The binder covers an exposed strand edge and the helix beside it on the target, an Acidothermus protein of the TLP18.3, Psb32 and MOLO-1 phosphatase family. The helix offers mostly small or nonpolar side chains, while arginines ring the strand.

Target sequence: MPGGESGGIVALSARGGVASPPRSGPLTPREADVIRQALAAAREETGLWFSAFIGPLGGDVRREARRLHAALGERAEHAVLVVIEPEARAVEIVTGRAARRRLDDQAAALAAVSMATMLGGGDLVGALVQGLRMLAEAAARPPVPGQAQR

Starting binder, a 94-residue minibinder: MEEEVEEIEIDPDLSPEEFREIAKRALLKAILKYLSRFPDKRKAIGVKLGGNGELDAVLEDQETGDYIEFRLRRRGNILVIRVYISEEFRRLAA

The binder's second strand pairs with the target's edge, I45, V47 and L49 making backbone hydrogen bonds to target I93, V91 and R89. Their side chains, along with the binder's first helix, lie against the target helix from D105 to G120. On the other face of the sheet, binder E60 forms salt bridges with target R62 and R66.

Every structure and every gain, loss or tie here is computed, not measured. Each mutant is built on and compared with the baseline, the best design so far.

## Mutant 1: Second and third strands

With K48R, L49P and E60I, predicted binding drops. Proline has no amide hydrogen to donate, and position 49 loses its backbone pairing with target R89. Isoleucine at 60 still touches target R62 but gives up the salt bridges. Either loss could outweigh the new contact between binder R48 and target A88.

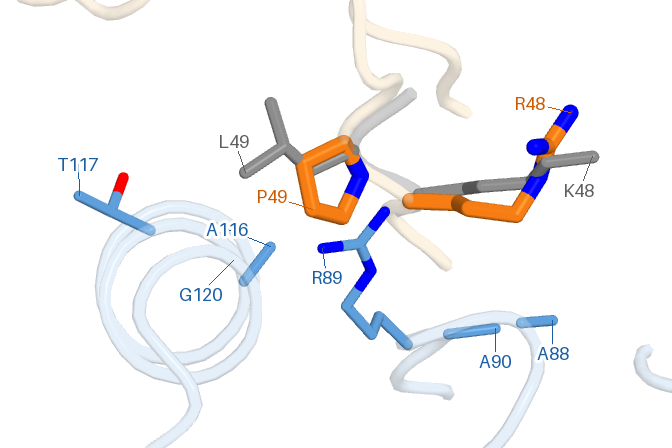
L49P and K48R near target A88, R89, A90 and A116, with old side chains gray, new ones orange and target residues blue. Dashes in these pictures mark polar contacts in a single prediction; some don't hold up in repeat predictions, and the text doesn't count them.

## Mutant 2: First helix and second strand

L27Y, G46S and K48R sharply reduce predicted affinity. The local contacts do not explain it: the tyrosine settles against target V113, the serine hydrogen-bonds to target E92, and the arginine stays beside target A90. Farther off, binder R42 lets go of target T95 and R97, perhaps reflecting a shifted fit.

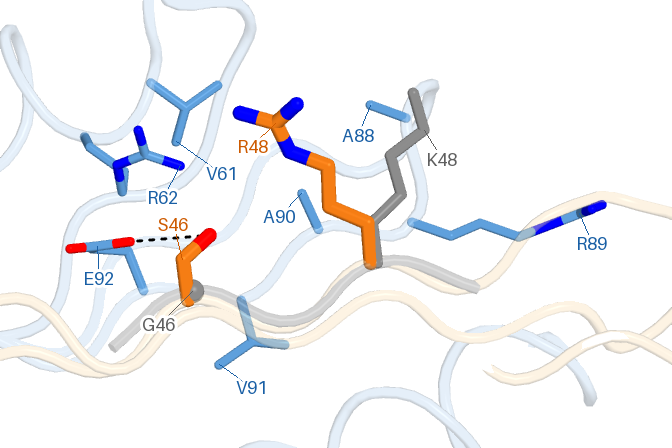
K48R and G46S with target R62, A90 and E92.

## Mutant 3: Position 44

The A44V mutant is a worse binder than the baseline in the model. Valine reaches target R66 and V94, but binder Q62 loses its backbone hydrogen bond to R66. A branched, nonpolar group may sit poorly so close to the charges of target R66 and E92.

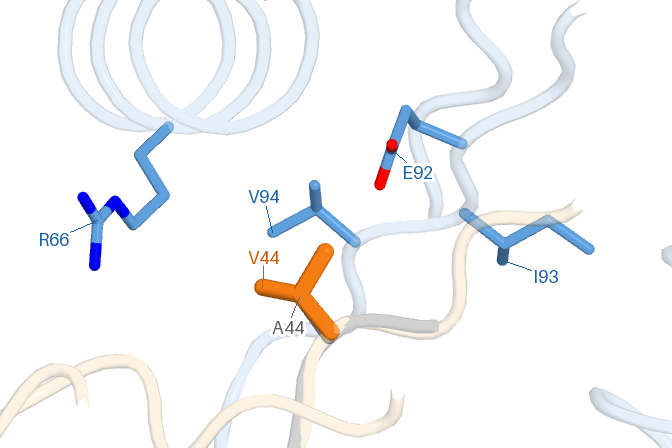
A44V with target R66, E92 and V94.

## Mutant 4: The strand and its neighboring loops

With K41F, V47N and Q62D, modelled binding falls steeply, and the binder can no longer be placed reliably. V47 lay against target A112, V113 and A116, which offer an amide little to bond with. That makes V47N a plausible culprit, though the loop mutations could contribute.

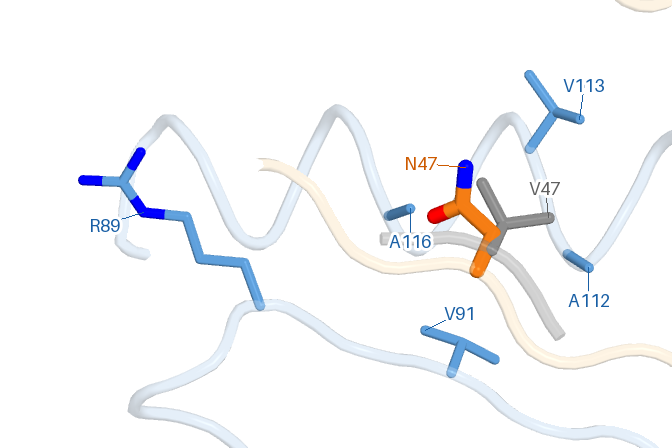
V47N, laid onto the earlier design's pose, with target V91, A112, V113 and A116.

## Mutant 5: Positions 20, 45 and 46

R20Y, I45H and G46H greatly reduce predicted affinity. Binder H45 keeps the strand pairing and hydrogen-bonds to target D105, H46 bonds to target E92, and Y20 finds no lasting partner. The new bonds may not repay putting a polar ring against target A108 and A109, where isoleucine sat. Binder R42 also loses target T95 and R97.

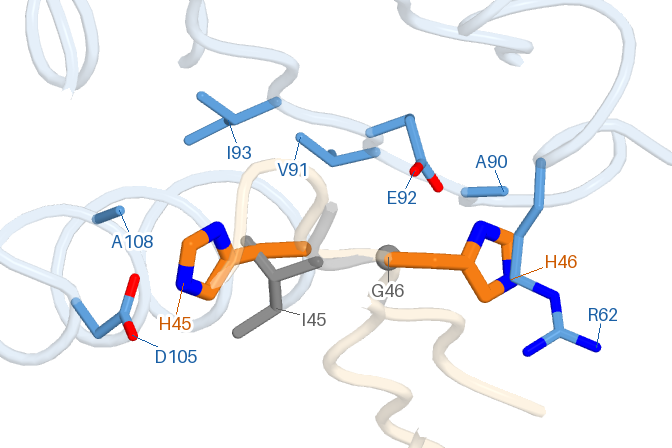
I45H and G46H with target R62, E92, D105 and A108.

## Mutant 6: Positions 28, 47 and 58

The L28R, V47L and V58T mutant is predicted to bind far worse than the baseline, with no trustworthy docked arrangement. Arginine brings charge where leucine met target A109 and L110, leucine may crowd the space valine filled at 47, and threonine adds polarity beside target R62. Their effects cannot be separated.

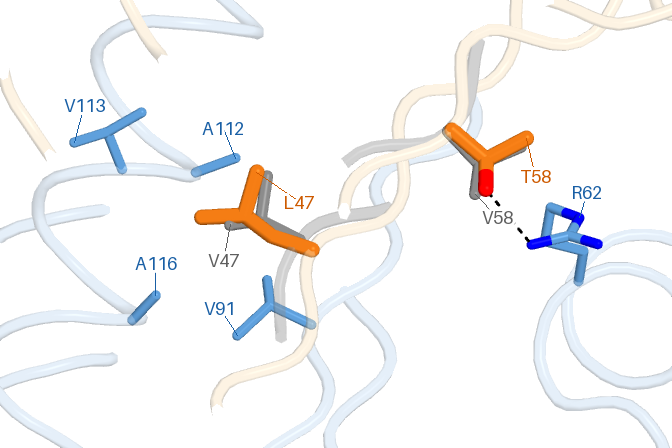
V47L and V58T with target R62, A112, V113 and A116.

## Mutant 7: Position 62

With Q62R, binding drops in the model. The new arginine hydrogen-bonds to target H69 and touches V94, but the backbone bond to target R66 disappears. Binder R42 also loses its bond to target T95, and binder K43 its salt bridge to target D105. Those losses apparently outweigh the gains.

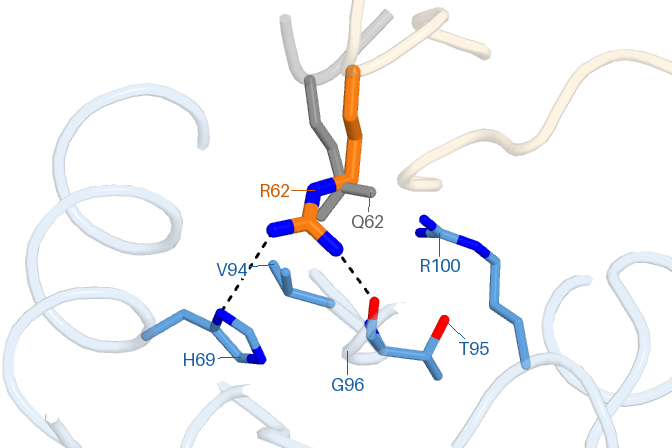
Q62R with target H69, V94 and T95.

## Mutant 8: Helix, strand and loop

L32Y, A44S and Q62R together enhance predicted affinity. Serine hydrogen-bonds to target E92, which alanine could not do, while tyrosine keeps the contact with target Q106. The binder's arginine again finds target H69, and its first helix gains contacts with target Q106, V113 and G120. Since Q62R alone was unfavorable, the benefit presumably comes from the other mutations or the combination. All three enter the baseline.

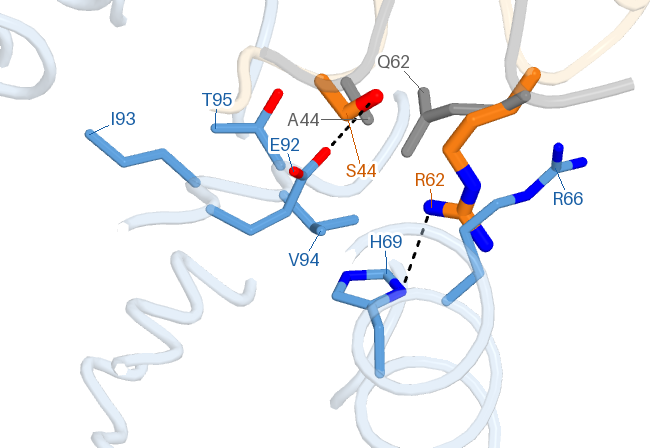
Q62R and A44S with target R66, H69, E92 and V94.

## Mutant 9: Positions 27, 31 and 63

The L27M, I31Q and E63R mutant is modelled as a much poorer binder than the baseline. Reversing the charge at 63 removes a salt bridge to target R97. Methionine also eases away from target V113, and glutamine puts a polar group near target A109 and V113. New polar contacts elsewhere evidently do not compensate.

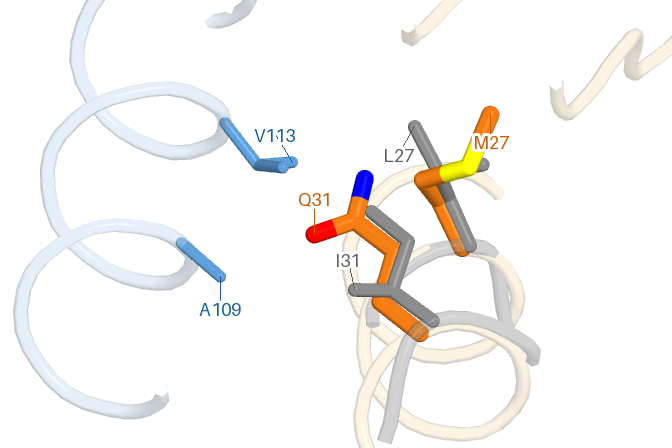
I31Q and L27M with target A109 and V113.

## Mutant 10: Position 51

With G51K, predicted binding holds steady. Like the glycine, the lysine only grazes target R89, so this loop position seems to have room for a long side chain without profiting from this one.

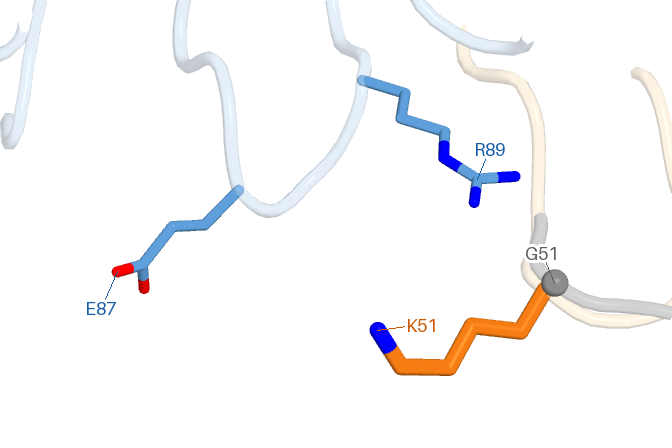
G51K with target E87 and R89.

## Mutant 11: Position 43

The K43F substitution enhances computed affinity. In the baseline, the lysine sits against the like charge of target R100, its backbone paired with T95. Phenylalanine gives up both contacts and makes a backbone hydrogen bond to target D105. Relief of repulsion is a reasonable explanation, although the lysine reaches D105 in some models. K43F is carried forward.

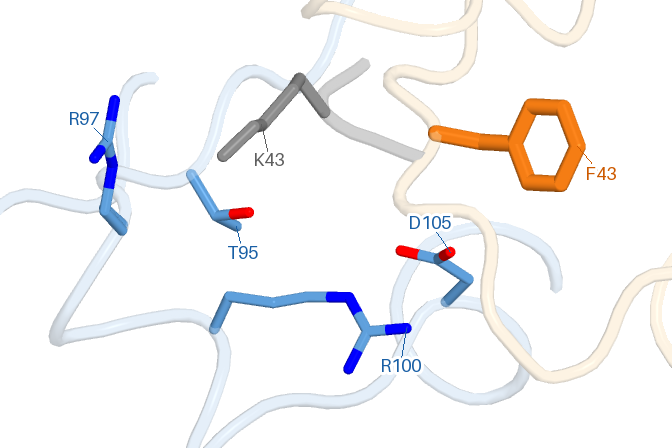
K43F with target T95, R97, R100 and D105.

## Mutant 12: Along the second strand

The F43T, S44H and L49S mutant is predicted to bind about as well as the baseline. Threonine, also uncharged, restores the pairing with target T95. Histidine hydrogen-bonds to target R66 and E92, and serine keeps the backbone pairing with target R89. These positions seem to accept polar side chains, though gains and losses could be cancelling.

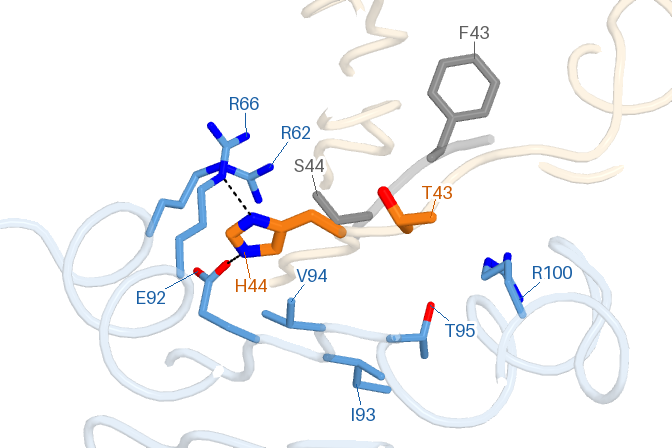
S44H and F43T with target R66, E92, T95 and R100.

## Mutant 13: Position 49

With L49I, modelled binding is essentially unchanged. Isoleucine preserves the backbone pairing with target R89 and rests against R89 and T117, but this conservative swap is not enough to replace the baseline.

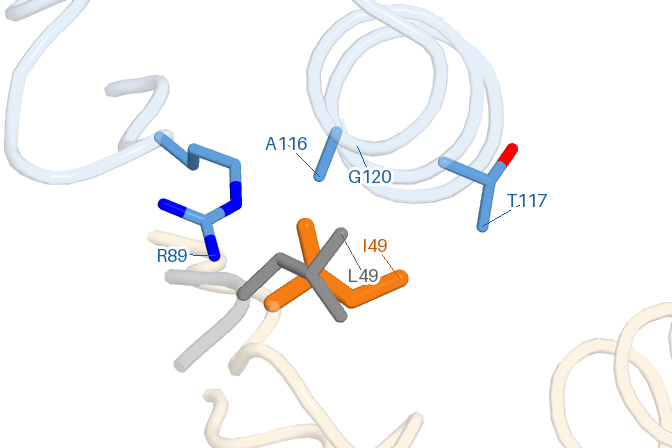
L49I with target R89, A116, T117 and G120.

## Mutant 14: Where the strand turns

L49I, G50N and G51E enhance predicted affinity. Isoleucine now lies against target R89, A116 and G120, while binder R20 and K24 gain contacts with target G120 and T117. L49I alone was neutral, which points to the glycine replacements or the combination. Both new residues only skim target R89, so a stiffer turn or a favorable nearby negative charge remains conjecture. All three join the baseline.

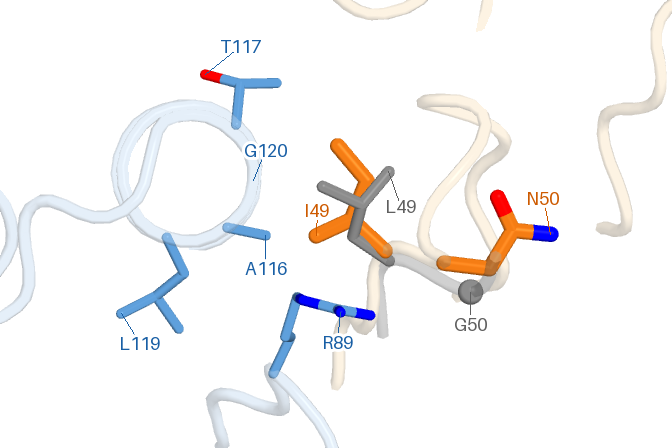
L49I and G50N with target R89, A116 and G120.

## Mutant 15: Position 42

The R42D mutant is as good a binder as the baseline in the model. Aspartate escapes the like charge of target R97 and forms a salt bridge with R100, but loses the hydrogen bond to the target's T95 backbone. The trade appears even.

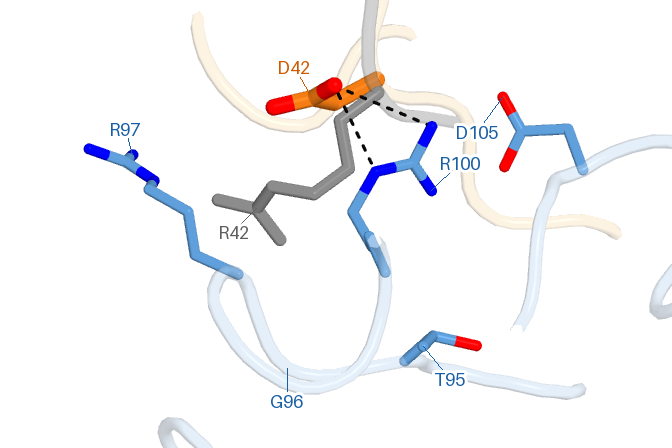
R42D with target T95, R97 and R100.

## Mutant 16: Positions 24, 32 and 42

With K24G, Y32Q and R42P, predicted binding holds steady. Glycine largely withdraws from target V113, S114 and T117, and proline only brushes target R100. Glutamine keeps the contact with target Q106, to which binder S36 now hydrogen-bonds. None of the replaced side chains looks indispensable.

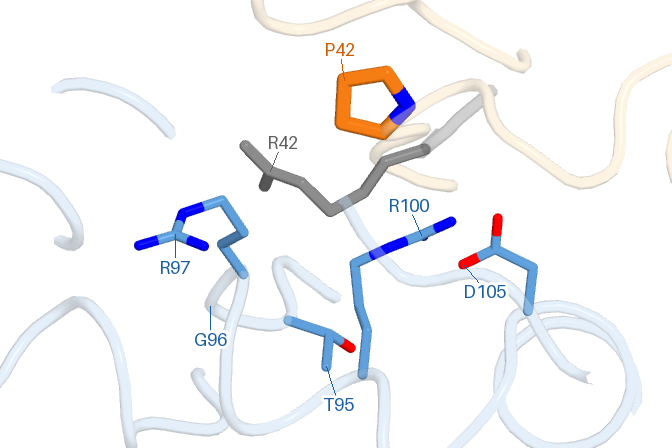
R42P with target T95, R97 and R100.

## Mutant 17: Positions 27, 60 and 63

L27S, E60W and E63Q are together neutral for predicted affinity. The salt bridges to target R62, R66 and R97 vanish, and serine retreats from target V113. Tryptophan lies against target R62 and R66, where an aromatic face could compensate through cation–π attraction. Lost salt bridges are therefore an incomplete explanation for mutants 1 and 9.

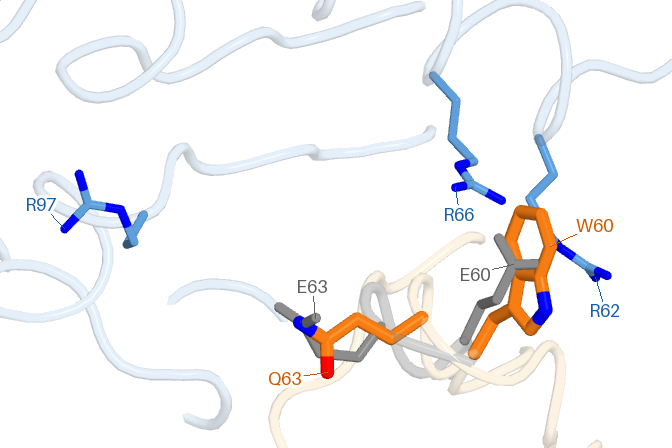
E60W and E63Q with target R62, R66 and R97.

## What the predictions favor

The best design is mutant 14, carrying L32Y, K43F, A44S, L49I, G50N, G51E and Q62R. It is predicted to bind far better than the starting design, with a confidently modelled interface.

Final binder: MEEEVEEIEIDPDLSPEEFREIAKRALLKAIYKYLSRFPDKRFSIGVKINENGELDAVLEDRETGDYIEFRLRRRGNILVIRVYISEEFRRLAA

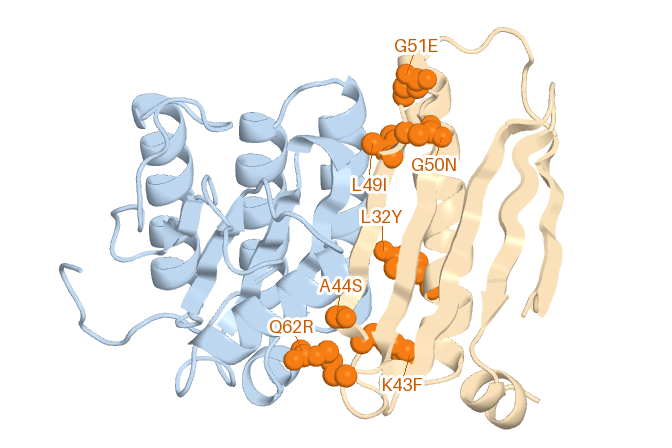
The final complex, with the target pale blue, the binder pale orange and side chains that differ from the start as orange spheres.

The predictions favor a binder that pairs its backbone with the target's strand edge through positions 45, 47 and 49, and covers the adjacent helix with nonpolar side chains. Binder I45 and V47 suit the alanine-rich patch from target A108 to A116, with L28 alongside against A109, L110 and V113. Every mutant altering these binder residues fares far worse, though always with other mutations present. Position 49 accepts leucine, isoleucine or, in combination, serine.

Around this core, the models prefer an uncharged residue at binder position 43, a hydrogen-bond donor such as serine at 44 for target E92, and asparagine and glutamate at 50 and 51, paired with I49. Glutamate at 60 and 63 complements the target's arginines, although tryptophan and glutamine are tolerated together. Position 42 is permissive.

The choices to avoid are proline in the paired strand, valine at 44 and arginine at 62 on its own. On less direct evidence, the predictions also disfavor larger residues at 46, arginine at 63, and polar or charged side chains at 28, 45 and 47.